The target was a zinc ribbon domain-containing protein from Eubacteriales.

Target sequence: MKDIKNNISNLLKAMDKNTELDKEFKDSLLNVISSLVDKVEELQVNVETLDENVNLLNDDLSGVQDELFEELTLEELEEYDDEYCEVVCDKCHKPIYIEKDILNRSESIPCPYCGNEFEV

Starting minibinder sequence: SPRERFMMTLLLSDIFLELFKIVRGVERGEMSVREARRRFEELYRQGAEYADRESFQDVEQGYRRAMRFLAGEPGALKYFFRFFRRELKRLQ

Co-folded model of the target and the binder:
Amino acid sequence: MKDIKNNISNLLKAMDKNTELDKEFKDSLLNVISSLVDKVEELQVNVETLDENVNLLNDDLSGVQDELFEELTLEELEEYDDEYCEVVCDKCHKPIYIEKDILNRSESIPCPYCGNEFEV
Amino acid sequence: SPRERFMMTLLLSDIFLELFKIVRGVERGEMSVREARRRFEELYRQGAEYADRESFQDVEQGYRRAMRFLAGEPGALKYFFRFFRRELKRLQ
């Protein structure tokens, strides 16, 4: 915006020095330029307002999510042990916590630590 | 490769489930903050050694959230649990 306003100021100075241009033409051009600058500034304010509104909506959504999930976290803590189990790699002997669904669907798995394929 | 992706899935699942158990232990009063910090640091090191570049970003996020919980930051437990649920669902 400062560059545009500086260019407009320079143009207005040049127009004032030019006595061959019609006064009504100069006034009309100034009015158009002023209207465009006003519209650009209005759009800038609207964009800043929208950005602020988006930030506020994000904050509100986060608060609603926290209220909805607070009680669920306690129940999920208690139910979680039933879905997972520990297996031990028969080569490197590291314990690996894994979903029971994966064990039910797999005859063997690759150890993520040593690469050994072992039966589960 | 499919095998490497499966190995990373197993690695991330193992690390995230261990983080979850430690956070749960601290929340229940079954584990001290000092022991939990030591275990988090061990899991971070495991991620640094075994995870590929993309998977390690997930380990870093889980570690950072777990450490904020230990620091007592308001809401850190909820944010950790939200992260945990999302990541385990993605790995399935």
């Amino acid at each position: 915006m400062k560059d545009i306003k500086n260019n407009i100021s320079n143009l207005l100075k040049a127009m004032d020095k030019n006595t061959e241009l019609d006064k009504e033409f100069k006034d009309s051009l100034l009015n158009v330029i002023s209207s465009l600058v006003d519209k650009v500034e209005e759009l800038q304010v609207n964009v800043e307002t929208l950005d602020e509104n988006v930030n506020l909506l994000n904050d509100d959504l986060s608060g609603v999510q926290d209220e909805l999930f607070e009680e669920l976290t306690l129940e999920e803590l208690e139910e979680y042990d039933d879905e997972y189990c520990e297996v031990v790699c028969d080569k490197c002997h590291k314990p690996i916590y894994i979903e029971k669904d994966i064990l039910n669907r797999s005859e063997s798995i690759p150890c993520p630590y040593c690469g050994n394929e072992f039966e589960v | 490769s499919p095998r490497e992706r499966f190995m990373m899935t197993l690695l991330l699942s193992d690390i995230f489930l261990e983080l979850f158990k430690i956070v749960r232990g601290v929340e229940r009063g079954e584990m001290s903050v000092r022991e939990a910090r030591r275990r988090f640091e061990e899991l971070y090191r495991q991620g640094a050694e075994y995870a590929d570049r993309e998977s390690f970003q997930d380990v870093e996020q889980g570690y950072r959230r777990a450490m904020r919980f230990l620091a007592g930051e308001p809401g850190a437990l909820k944010y950790f649990f939200r992260f945990f649920r999302r990541e385990l669902k993605r790995l399935q």

All structures and binding effects described here were computed, not measured.

The first variant, L10F, made predicted affinity fall sharply. Leu10, in the binder's first helix, had nestled against the target's Ile98, Ile109, Pro110 and Pro112. With phenylalanine there, the binder could not be placed reliably on the target, which suggests that this hydrophobic patch had too little room for the ring.

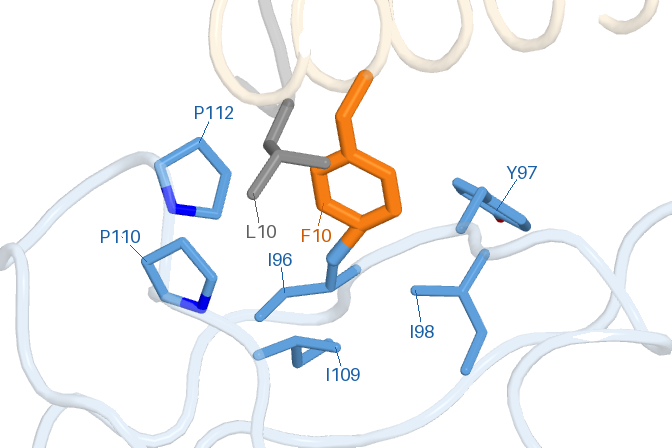
L10F, with the old side chain in gray, the new one in orange and target residues, including Ile98, Ile109, Pro110 and Pro112, in blue. Dashes in these pictures mark polar contacts in a single prediction; the text follows the consensus of the predictions, so the two can differ.

One turn earlier in the helix, F6L left predicted affinity about the same and was not kept. Phe6 had touched the target's Ile102, Ile109 and Pro110, whereas the smaller leucine reached only Pro110. The binder's Arg3 also settled against that proline, perhaps offsetting the loss.

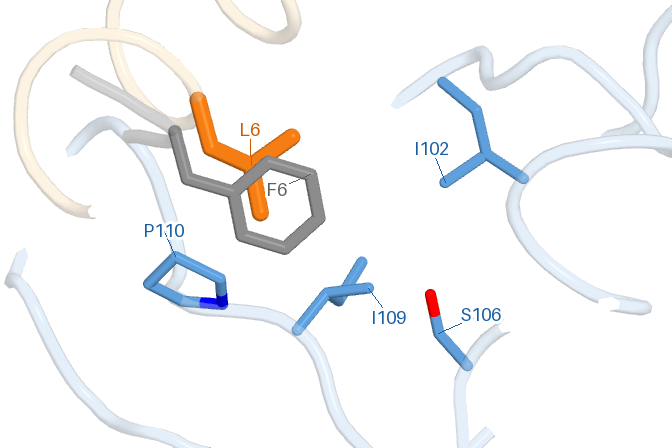
F6L beside the target's Ile102, Ile109 and Pro110.

In the fourth helix, F84K had a strongly negative predicted effect. Phe84 had rested against the target's Tyr80, and the lysine variant gave no dependable model of the complex. A flexible, charged side chain was probably a poor substitute for one aromatic ring meeting another.

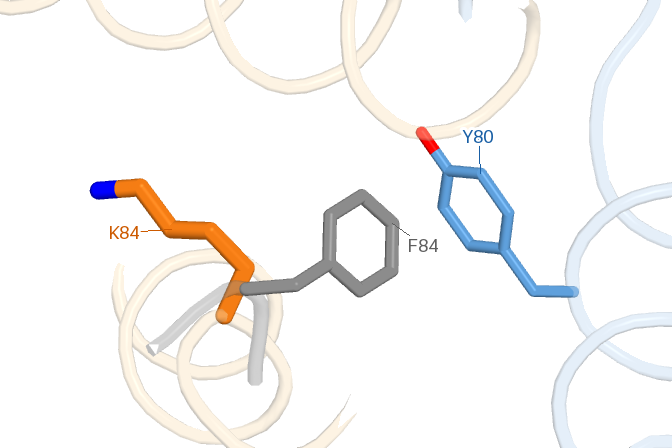
F84K next to the target's Tyr80.

With K78Y, also in the fourth helix, the modelled interaction was essentially unchanged, and the parent sequence stayed. Lys78 had lain against the target's Asp66. Tyrosine met the target's Gln65 and Phe69 instead, and the binder's Tyr79 gained a hydrogen bond to target Asn58, in what was apparently an even trade.

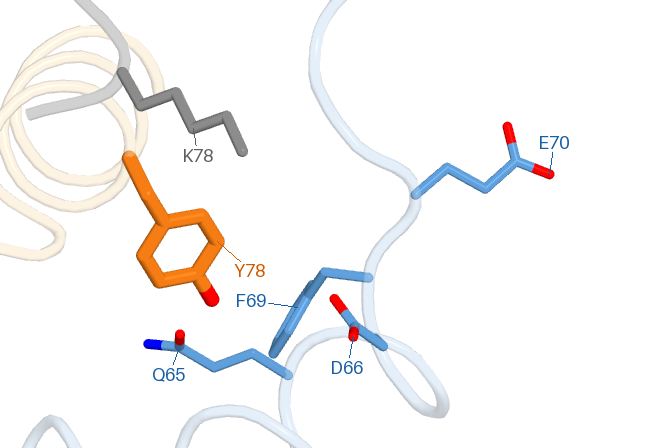
K78Y with the target's Gln65, Asp66 and Phe69.

Predicted affinity decreased steeply with R82E. Arg82, a turn further along, had only grazed the target's Ser62 and Asp66, yet the variant had no convincing bound arrangement. Such light contacts hardly explain the loss, although a new negative charge near this acidic stretch of the target may have been repelled.

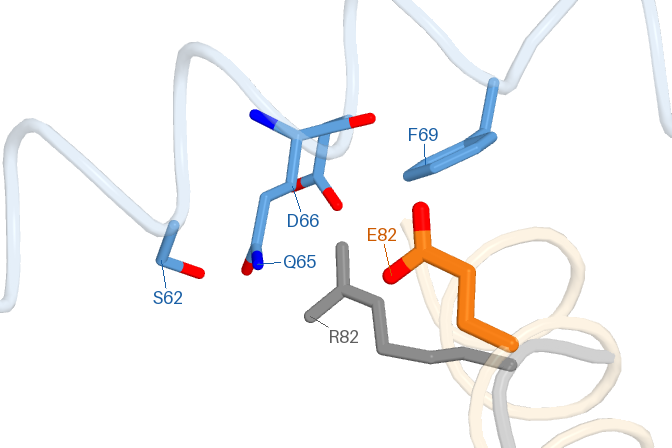
R82E laid onto the parent's pose, near the target's Ser62 and Asp66.

Back in the first helix, D14Y made the modelled interaction stronger and became part of the parent sequence. Asp14 had touched the target's Ile96 and hydrogen-bonded to its Tyr113 and the backbone of its Tyr97. Tyrosine gave up those bonds to lie along the target strand at Pro95, Ile96 and Tyr97, a largely nonpolar surface that plausibly suited a ring better than a charge. Among other shifts, the binder's Glu18 gained a hydrogen bond to target Tyr97, while its Leu10 lost touch with target Ile109 and Pro110.

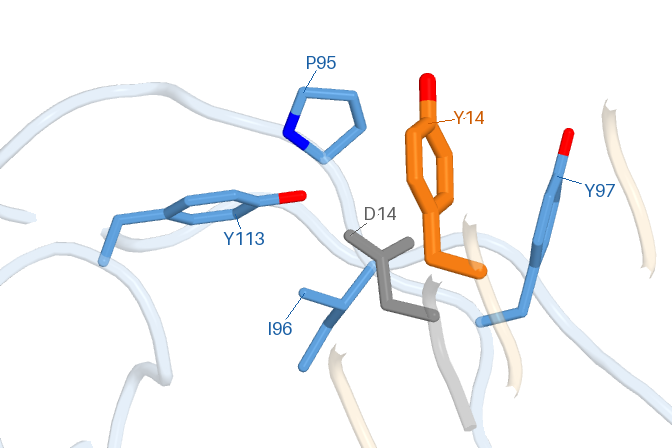
D14Y with the target's Pro95, Ile96, Tyr97 and Tyr113.

On this new parent, the predicted effect of L10W was strongly negative. Leu10 had by now been touching only the target's Pro112, but tryptophan still left the binder without a trustworthy placement. As with phenylalanine, the likeliest explanation was too much bulk for the site.

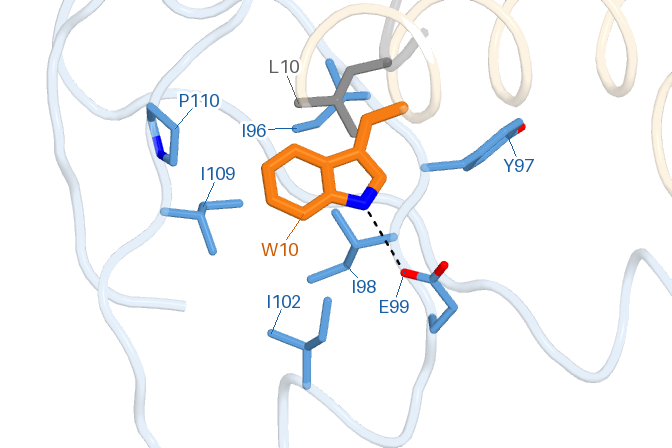
L10W among the target's Ile96, Ile98, Ile109 and Pro110.

Predicted affinity rose with F6R, which was carried forward. Phe6 had leaned on the target's Ile109 and Pro110; arginine kept the proline contact and added a salt bridge to target Glu107. The binder's Met7 also reached target Cys111, and its Leu10 met target Ile96 and Pro110. Arginine's long stem and charged tip may have suited this border between nonpolar and acidic surface.

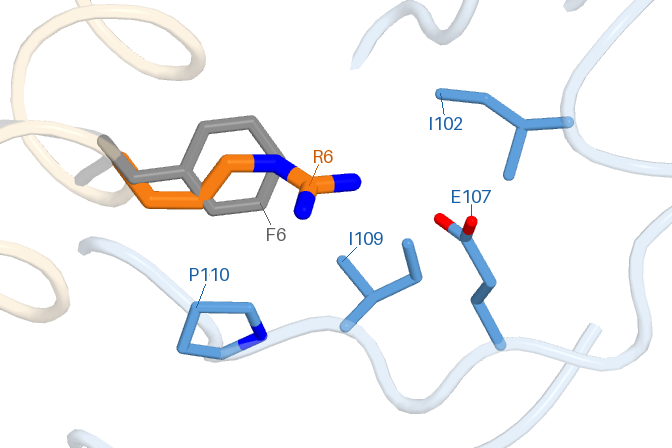
F6R near the target's Glu107, Ile109 and Pro110.

Y50E, in the second helix, weakened the modelled interaction. Tyr50 had hydrogen-bonded to the target's Lys94 and rested on its Tyr113. Glutamate still touched Tyr113 and formed a salt bridge with Lys94, but the binder's Gln46 and Leu88 lost their respective contacts with target Tyr113 and Tyr80. The new charge pair seemingly could not repay the loss of the ring and those contacts.

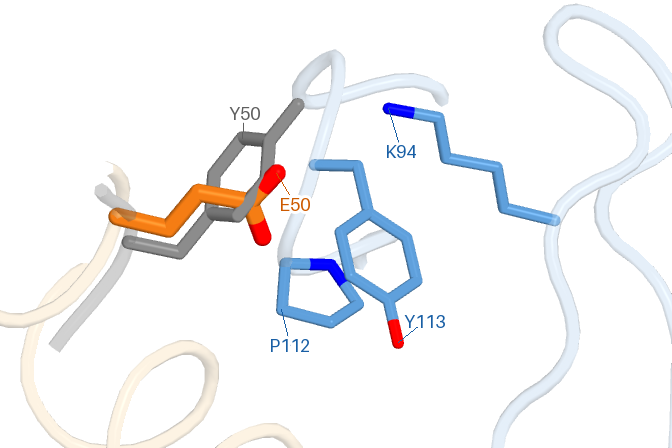
Y50E with the target's Lys94 and Tyr113.

The predicted effect of E18L in the first helix was negative. Glu18 had both touched the target's Tyr97 and hydrogen-bonded to it. Leucine preserved the contact but had no polar group to offer, suggesting that the hydrogen bond mattered.

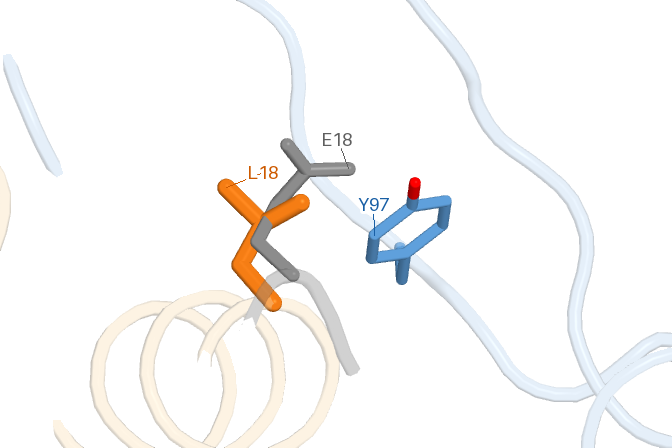
E18L beside the target's Tyr97.

R6W made little difference to predicted affinity, so arginine remained in the parent sequence. Tryptophan dropped the salt bridge to the target's Glu107 and covered its Ile109 and Pro110. The bridge therefore looked replaceable, with a broad ring system serving about as well.

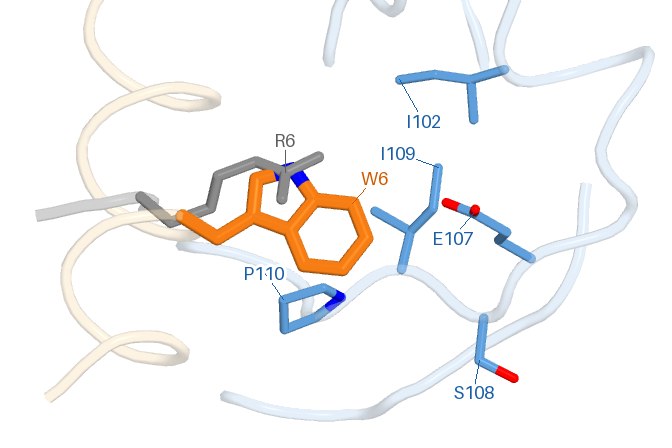
R6W with the target's Glu107, Ile109 and Pro110.

L88M, in the fourth helix, increased predicted affinity and joined the parent sequence. Methionine touched the same target residues as leucine, Tyr80 and Tyr84, so its partners alone do not explain the gain. Its flexibility may have let the helices settle more closely: new contacts formed from the binder's Phe20, Arg85 and Gln92 to the target's Glu78, Leu77 and Tyr80, respectively, although binder Gln46 lost a hydrogen bond to target Tyr113.

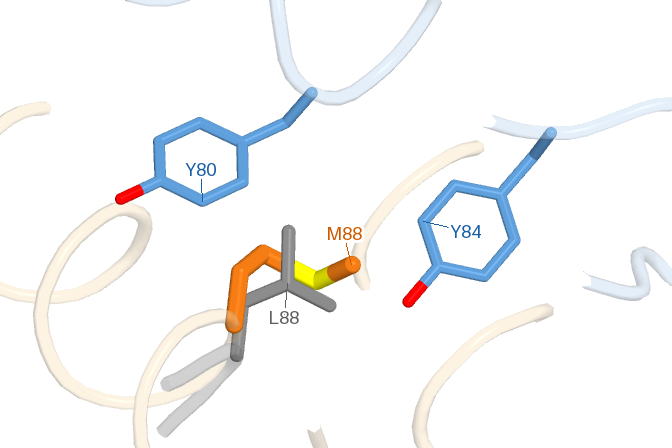
L88M next to the target's Tyr80 and Tyr84.

The modelled interaction got weaker with R3D, near the start of the first helix. Arg3 had touched the target's Pro110, hydrogen-bonded to the backbone of its Gly115 and formed a salt bridge with its Glu117. Aspartate lost all of this and put a negative charge close to Glu117, probably turning attraction into repulsion.

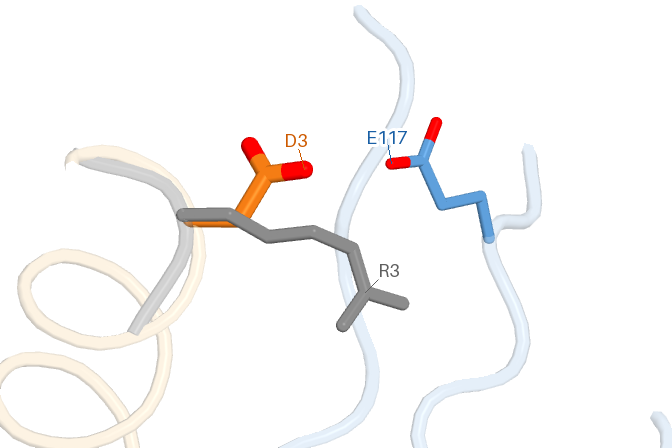
R3D near the target's Glu117, with the parent binder laid onto the variant's pose.

Toward the other end of that helix, R24W lowered predicted affinity. Arg24 had lain against the target's Leu74 and Glu78, forming salt bridges with Glu78 and Asp81. Tryptophan instead touched the target's Glu70, Thr73 and Leu74, and the binder's Leu17 and Phe20 changed partners. The added ring surface apparently did not make up for leaving those acids without the arginine's charge.

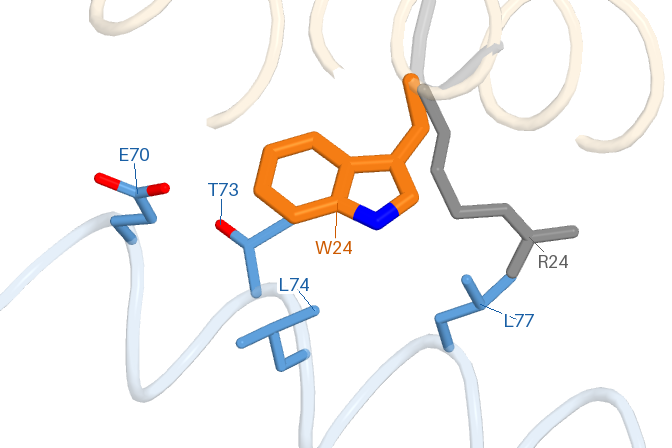
R24W with the target's Glu70, Thr73 and Leu74, with the parent binder laid onto the variant's pose.

R24K at the same position also had a negative predicted effect. Lysine kept the salt bridge to the target's Asp81 and still touched its Glu78, but hydrogen-bonded to that residue's backbone instead of pairing with its charge. The binder's Lys21 also lost its own bridge to target Asp81. Positive charge alone seemed insufficient, perhaps because arginine's broad tip could span both acids.

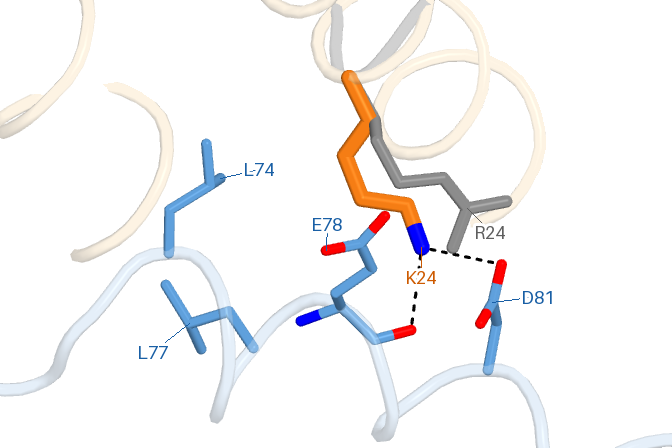
R24K near the target's Glu78 and Asp81, with the parent binder laid onto the variant's pose.

Predicted affinity held roughly steady with R82H, and the mutation was not adopted. Arg82 had only skimmed the target's Ser62, Asp66 and Leu72. Histidine sat against target Phe69 and Leu72 and hydrogen-bonded to the backbone of Glu70, with no evident benefit. Taken with R82E, this suggested that avoiding negative charge mattered more here than adding contacts.

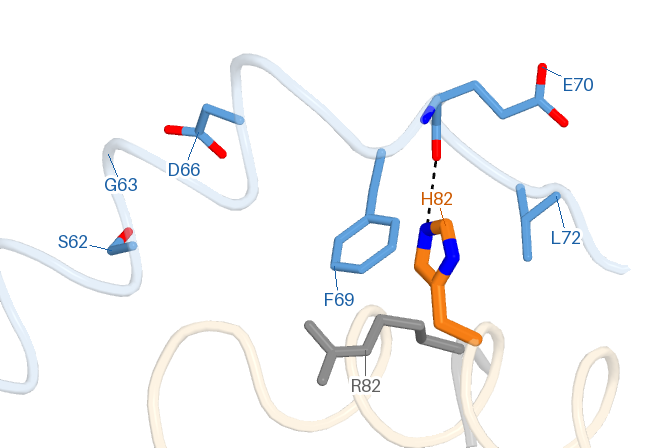
R82H with the target's Phe69, Glu70 and Leu72.

The best design overall was F6R+D14Y+L88M, with a confidently modelled interface and a predicted affinity far above that of the starting minibinder.

Final sequence: SPRERRMMTLLLSYIFLELFKIVRGVERGEMSVREARRRFEELYRQGAEYADRESFQDVEQGYRRAMRFLAGEPGALKYFFRFFRREMKRLQ

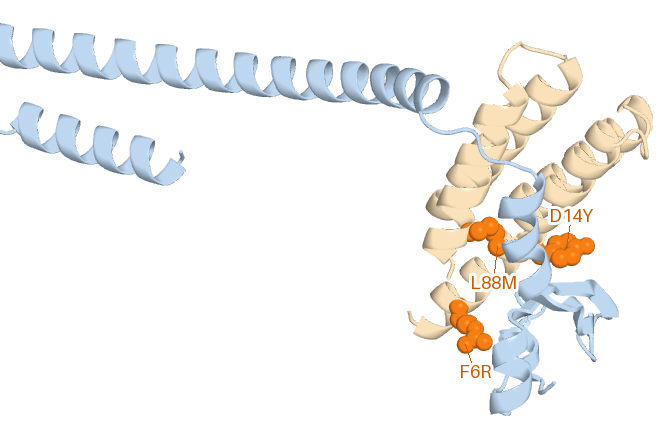
The whole final complex, with the target in pale blue, the binder in pale orange and the side chains of F6R+D14Y+L88M as orange spheres.

The predictions favored a binder that met this target mainly with its first and fourth helices. Along the first, Met7, Leu10 and Leu11 covered the nonpolar surface around the target's Pro110 and Pro112, and tyrosine was preferred to aspartate at position 14, against the target strand from Pro95 to Tyr97. Binder position 6 did similarly well with arginine or tryptophan, and in the final model Arg6 retained only its contact with target Pro110. On the fourth helix, Phe81 lay against the target's Leu72, Leu74 and Leu77, while an aromatic ring at position 84 and methionine at 88 were favored around target Tyr80.

Around these nonpolar contacts, the predictions favored arginine at binder positions 3 and 24, facing the target's Glu117 and its Glu78 and Asp81, respectively. They also favored a hydrogen-bonding glutamate at 18 for target Tyr97, and tyrosine at 50 for target Lys94 and Tyr113. The binder changes they argued against most strongly were large aromatics at 10, lysine at 84 and glutamate at 82, followed by acids at 3 or 50, leucine at 18, and tryptophan or even lysine at 24.